The target, a winged helix-turn-helix transcriptional regulator from Gammaproteobacteria: MPGTRKPDHAPLELERFVPYQLSIVSNTVSQAIADDYQQRYDLGVTEWRVMAVLARFDGLSAREVAERTAMDKVAVSRALARLVAAGRVRRETHSDDKRRSVLDLTPAGWRIHDEVAPMARQRERELLGQLEPEEQRWLRSILDKLMPPEA

The starting design, a minibinder of 81 residues: MSDEERLEYEIASFRKSVVGIANDYLNYLAELRSIAENSKSFEEFKRKYNKPTREFTALLLLFLDEANEFADFLEEWRRRQ

Backbone model:
Amino acid sequence: MPGTRKPDHAPLELERFVPYQLSIVSNTVSQAIADDYQQRYDLGVTEWRVMAVLARFDGLSAREVAERTAMDKVAVSRALARLVAAGRVRRETHSDDKRRSVLDLTPAGWRIHDEVAPMARQRERELLGQLEPEEQRWLRSILDKLMPPEA
Amino acid sequence: MSDEERLEYEIASFRKSVVGIANDYLNYLAELRSIAENSKSFEEFKRKYNKPTREFTALLLLFLDEANEFADFLEEWRRRQ
């Protein structure tokens, strides 16, 4: 059949592909927060995310930290190692099971967290400030529905 | 997750960690060799040696924690056979 249209490709329309849109928004905000802390504390984005998780949840193993960041396990382990070597995170034996280790922020880690967390909250306010109050409520509701169920 | 899916997951996860630590160790040795070859003074060597060694030591300890957890998992799996 002459003139048959060649099936070339069907690329994703990224500007309307929600996972791509979420990635762009998340990465843009994360970089903006990082611009506030990275040089001052010699702290990367993965390291900050790990510190935020450890500040929020007690008694986590390295595996549990990686799960809560939804990031590559090896990258998280490397970030944890840098934080431990820098004296910002400590590795301790679990009080109930000596075969387990848990990770916690040190006092130096907490001081950094306490300075960076307000910067992160400000950037979140700037992001959400583009939305009407009802839109903000719907966004939180939508994210709650889309978040993976707790395992 | 079924028992068989759990086993496959734990094995795949641990294999990834093994490859990761092996690569990190090779990088550490390459960095140590460079520091040893290129440092111009004892003080420069001491200064450059410390950070990568502390970072790798922490990483190795985290890997050994995971290795112990994996060994415990395998022993429990065997008992349930």

The site on the target centred on a helical stretch from K73 to A85, where V74, L80, A81, V84 and A85 offered nonpolar surface. Positive charges lay within and around it: K73, R78 and R82 in the same stretch, R63 nearby, R91 on a strand and R99 in a loop. The starting binder met this site with two helices. Helix 1 made mostly polar contacts, while helix 2 combined packing through E55, A58, L59, L61 and L62 with salt bridges farther along its length.

All structures and effects on binding described here were computed, not measured, and each outcome reflects how favorably a predicted interface was judged. Every substitution was in the binder.

## Variant 1: S13→L/E55→P

With S13→L/E55→P, predicted binding was greatly reduced relative to the starting design. In helix 1, S13 had hydrogen-bonded to target K73, and in helix 2, E55 had rested against target R82 and A85. The variant could not be placed reliably on the target, so its contacts were unknown. Leucine lacks serine's hydroxyl and proline tends to disrupt a helix, so either substitution could have contributed.

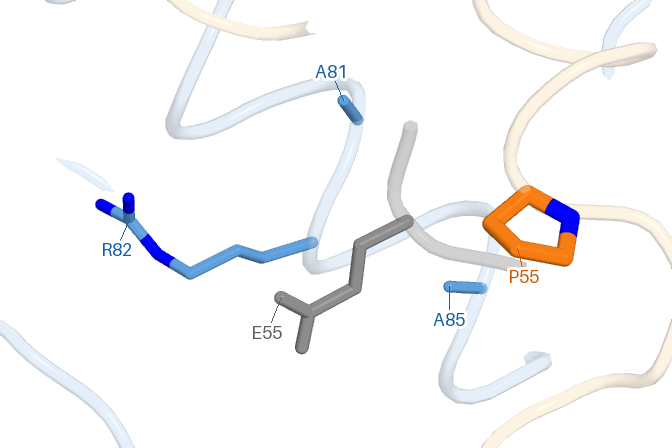
E55→P, with the variant laid onto the earlier design's pose, showing the old side chain in gray, the new one in orange and target A81, R82 and A85 in blue. The close-ups each come from a single predicted structure, whose polar contacts are dashed; some don't hold up in repeat predictions, and the text doesn't count them.

## Variant 2: D24→S

D24→S gave a better predicted binder than the starting design. The aspartate in helix 1 had formed a salt bridge with target R78, and serine made a hydrogen bond to the same arginine. A small neutral side chain may be cheaper to strip of water, although the contacts alone did not explain why it should outdo a charge pair. This variant became the best design so far, and S24 was carried forward.

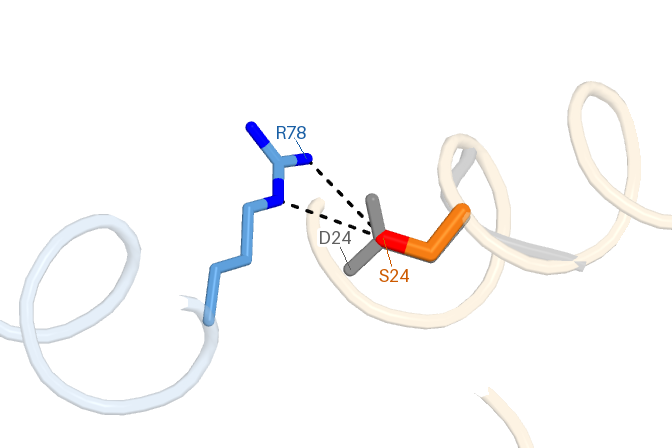
D24→S beside target R78.

## Variant 3: E55→W

E55→W sharply reduced predicted binding compared with the best design so far. Glutamate had lain against target R82 and A85, whereas tryptophan only grazed target A81 and A85. One turn along helix 2, binder L59 also lost its contact with target R78. The rigid ring probably fitted poorly here and disturbed the neighboring packing.

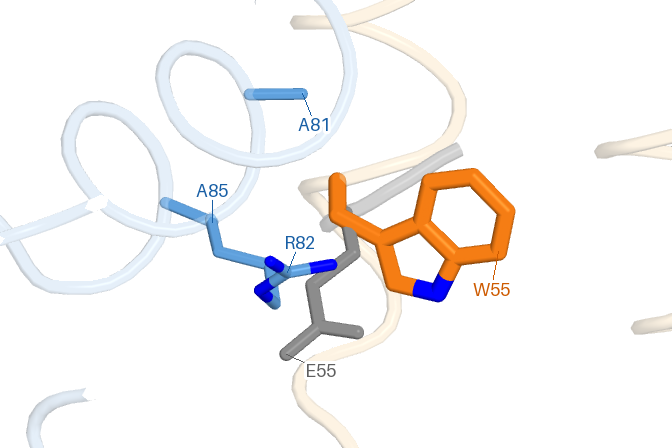
E55→W with target A81, R82 and A85.

## Variant 4: L59→A

The L59→A variant was a poorer predicted binder. Leucine had reached from helix 2 across target S77, R78 and A81, but alanine made only marginal contact with A81. The hydrogen bond from binder S24 to target R78 disappeared too. This suggested that leucine both covered the target helix and helped to position the arginine for its polar partner.

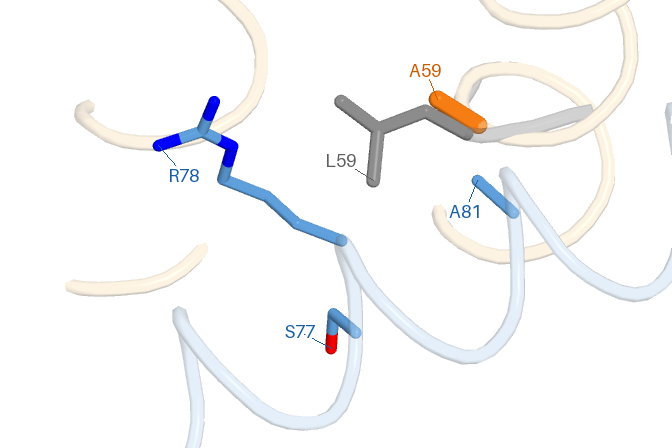
L59→A facing target S77, R78 and A81.

## Variant 5: L61→F

Predicted binding was essentially unchanged by L61→F. Leucine and phenylalanine both leaned from helix 2 onto R91 in the target's strand. An aromatic ring can interact favorably with arginine, but here it found no new partner and brought no evident benefit, so L61 stayed.

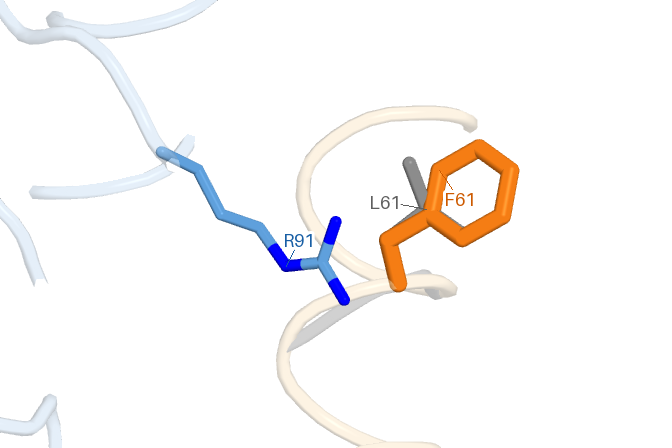
L61→F next to target R91.

## Variant 6: E55→L

E55→L reduced predicted binding. Leucine kept glutamate's contacts with target R82 and A85 and added A81, but binder L59 no longer touched target S77. As with tryptophan, a nonpolar replacement here came with a loss of packing at L59. Glutamate's flexibility, or its negative charge near target R82, may have suited the position better, and it was retained.

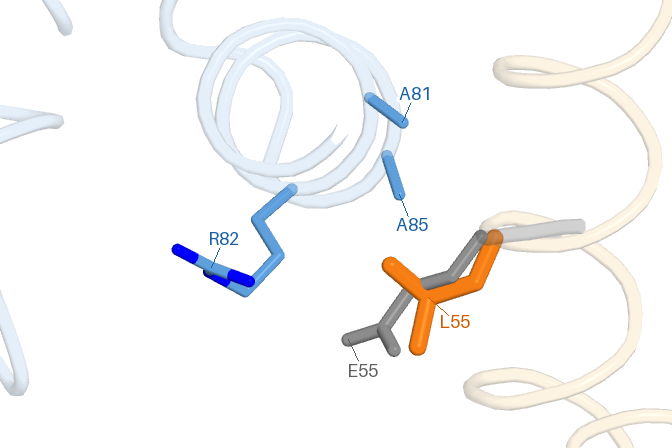
E55→L with target A81, R82 and A85.

## Variant 7: S13→Y/N27→D

Together, S13→Y/N27→D improved predicted binding. Where serine had hydrogen-bonded to target K73, tyrosine lay against both K73 and R63, and binder K16 gained packing against K73 as well. Farther along helix 1, neither N27 nor D27 held a steady contact with the target in this comparison.

An aromatic ring suits the long, positively charged side chains of lysine and arginine, while an extra negative charge could complement the basic site from a distance. Neither substitution was tested alone, so the credit could not be divided. Both joined S24 in the best design so far.

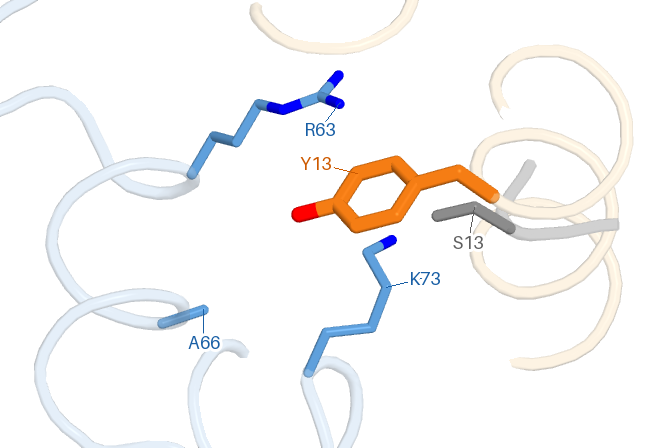
S13→Y among target R63, A66 and K73.

## Variant 8: L62→W

L62→W produced a much poorer predicted binder. From helix 2, leucine had sat against target L80 and A81. Tryptophan touched these and also target A62, V84, R91 and L103. The wider reach did not itself explain the loss, but the ring may have been too bulky to let the helix settle properly. Touching more residues need not mean fitting them better.

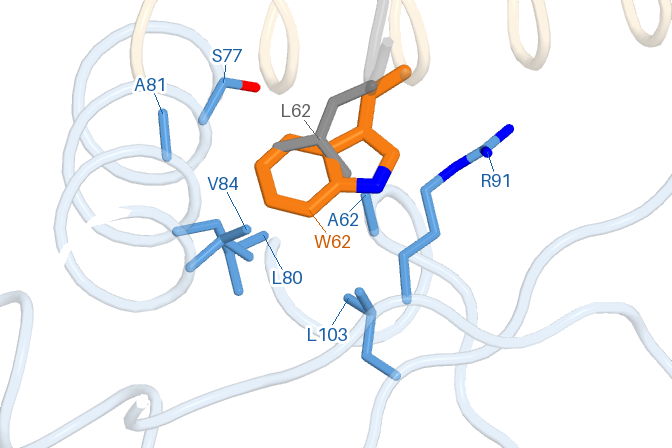
Binder L62→W surrounded by target A62, S77, L80, A81, V84, R91 and L103.

## Variant 9: D65→S

Predicted binding was reduced by D65→S. The aspartate in helix 2 had made a salt bridge to target R91 and a hydrogen bond to target S101. Serine instead hydrogen-bonded to the backbone of target R99 and S101.

Nearby contacts shifted as well: binder L62 exchanged target A81 for R91, while binder N68 and E69 came against target R99 and R100, respectively. These additions apparently did not make up for the lost charge pair and altered packing.

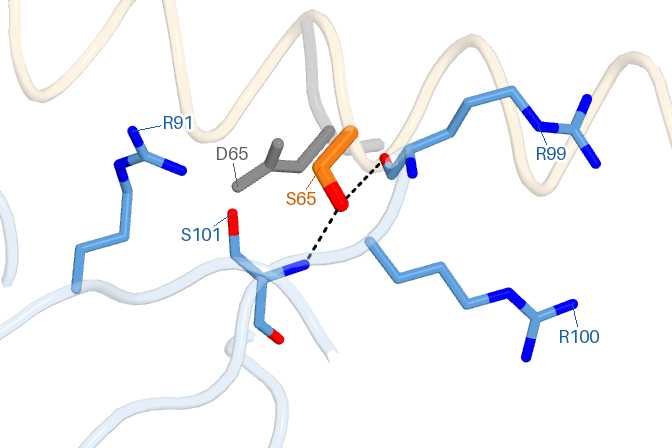
D65→S near target R91, R99, R100 and S101.

## Variant 10: L61→G

L61→G left predicted binding about the same. Leucine's packing against target R91 gave way to a backbone hydrogen bond with that residue. Since phenylalanine had also made little difference, the side chain at this position seemed to matter little to the interface. The substitution was not carried forward.

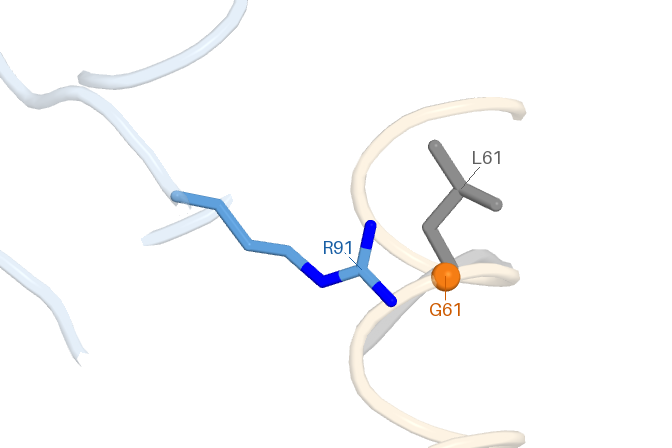
L61→G next to target R91.

## Variant 11: K16→R/L59→R

K16→R/L59→R made the design a poorer predicted binder. In helix 1, lysine had formed a salt bridge with target D72 and packed against target K73 and V74, of which arginine kept only the K73 contact. In helix 2, R59 still touched target S77 and A81 and added a hydrogen bond to S77, but it placed a positive charge close to target R78. That arginine lost its hydrogen bond to binder S24.

Both the missing salt bridge and the charge repulsion were plausible causes, and this variant could not separate them.

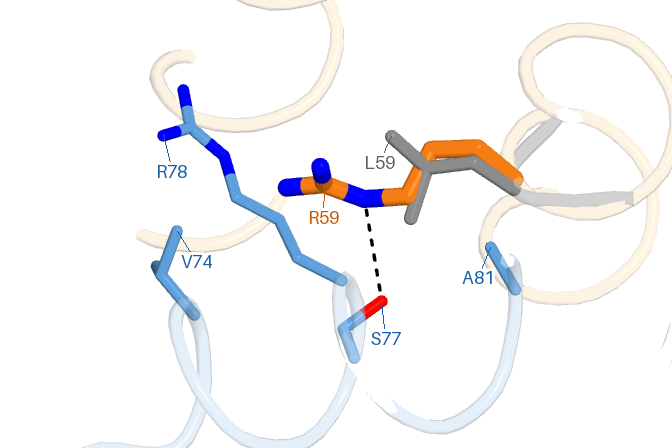
L59→R facing target V74, S77, R78 and A81.

## Variant 12: D65→Q

With D65→Q, predicted binding was reduced. Glutamine preserved the hydrogen bond to target S101 but gave up the salt bridge to target R91, against which binder L62 now packed. Serine and glutamine had thus both fallen short despite making hydrogen bonds, which pointed to aspartate's negative charge as the useful feature.

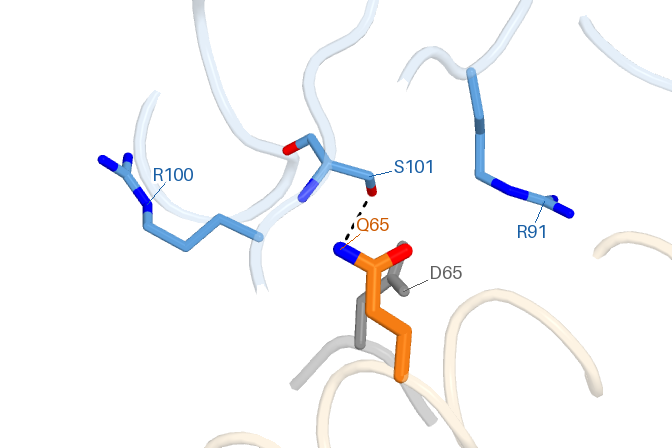
D65→Q near target R91, R100 and S101.

## Variant 13: A58→V

Predicted binding improved with A58→V. Alanine in helix 2 had contacted target A81 and V84, and valine kept both while extending to A85. Its modestly larger side chain probably filled spare room over this nonpolar patch without crowding it. V58 was carried forward with Y13, S24 and D27 as the best design so far.

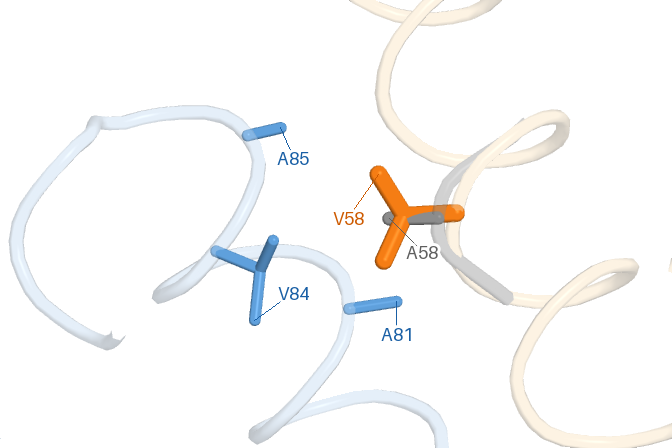
A58→V against target A81, V84 and A85.

## Variant 14: D65→P

D65→P yielded a far poorer predicted binder. Aspartate had engaged target R91 and S101, but no dependable bound arrangement emerged with proline. Proline removes the charge and also lacks the backbone amide hydrogen that a helix relies on. Distortion of helix 2 may explain why the loss exceeded those seen with serine and glutamine.

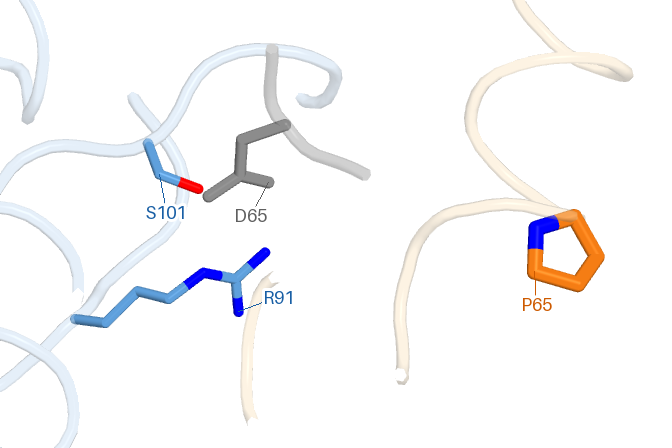
D65→P, with the variant laid onto the earlier design's pose, beside target R91 and S101.

## Variant 15: E66→F

After E66→F, predicted binding was roughly unchanged. Helix 2 lost glutamate's salt bridge to target K73, and phenylalanine instead nestled against target A62, R63 and K73. Binder L62 also gained contact with target S77, and binder E69 with target R63. The new packing appeared to offset the lost charge pair without surpassing it, so E66 remained.

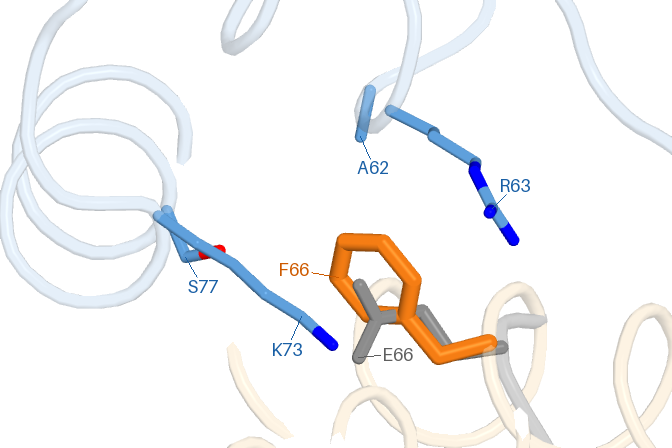
E66→F with target A62, R63, K73 and S77.

## Variant 16: V58→A/L62→G

V58→A/L62→G greatly reduced predicted binding. Returning to alanine gave up the contact with target A85. Glycine lost leucine's packing against target L80 and A81 and merely brushed target R91. In helix 1, Y13 lost a backbone hydrogen bond that it made to target K73 in the best design so far, and K16 lost contact with target V74.

The earlier difference between alanine and valine alone had been smaller, which suggested that removing L62 added substantially to the damage, perhaps by leaving a gap and loosening the helix.

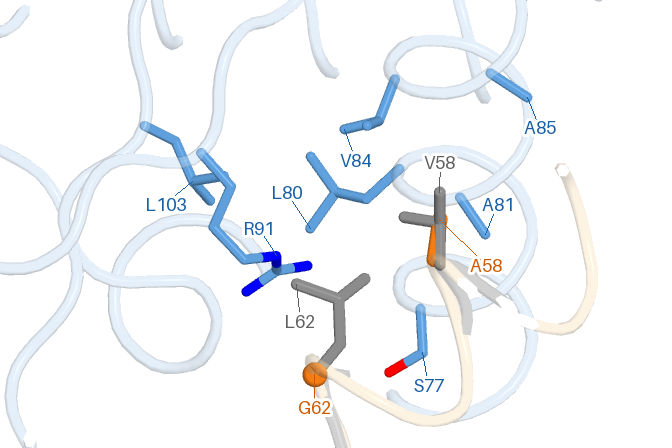
V58→A/L62→G opposite target S77, L80, A81, V84, A85, R91 and L103.

## Variant 17: Y9→F

Y9→F had no appreciable effect on predicted binding. At this helix 1 position, either ring only skimmed target R63, so the tyrosine hydroxyl seemed to contribute little to the interface. Y9 was kept.

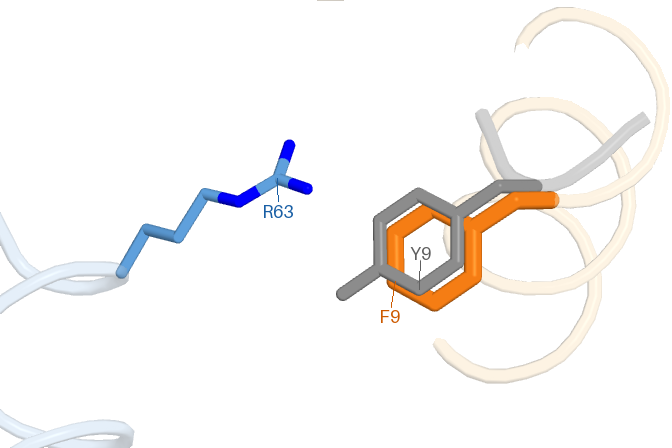
Y9→F near target R63.

## The resulting design

The best design overall was variant 13: MSDEERLEYEIAYFRKSVVGIANSYLDYLAELRSIAENSKSFEEFKRKYNKPTREFTVLLLLFLDEANEFADFLEEWRRRQ

It carried S13→Y/D24→S/N27→D/A58→V and was a far better predicted binder than the starting design, with a confidently modelled interface. In this complex, binder D27 formed a salt bridge with target R78, although it had shown no steady contact when first introduced.

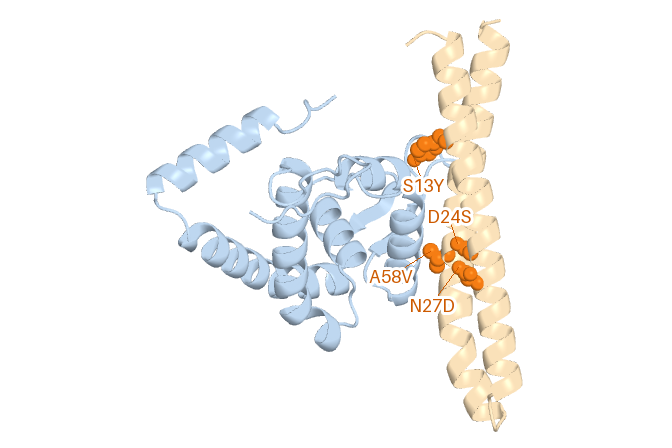
The whole final complex, with the target in pale blue, the binder in pale orange and the side chains that differ from the start as orange spheres.

## What this target wants from a binder

The predictions favored medium-sized nonpolar side chains against the target helix around A81: valine at binder position 58 and leucine at 59 and 62. Beside this core, they preferred glutamate at 55, against target R82 and A85, and aspartate at 65, paired with target R91 and S101. On helix 1, they favored serine at 24 beside target R78, along with the combination of tyrosine at 13, against target R63 and K73, and aspartate at 27.

Polar contacts completed the modelled interface. Binder E10, K16, E66 and D72 formed salt bridges with target R63, D72, K73 and R99, respectively, and binder S17 hydrogen-bonded to target K73. Of these, only E66 was varied alone, and phenylalanine served about as well. Binder positions 9 and 61 also tolerated the substitutions tried.

The predictions argued against tryptophan at binder positions 55 or 62, leucine at 55, alanine at 59 and uncharged replacements at 65, above all proline. Leucine at 13, arginine at 16 or 59, proline at 55 and glycine at 62 were disfavored too, though only as members of paired substitutions. Overall, predicted binding was best with a closely fitted nonpolar core on intact helices, bordered by mostly acidic and polar side chains facing the target's positive charges.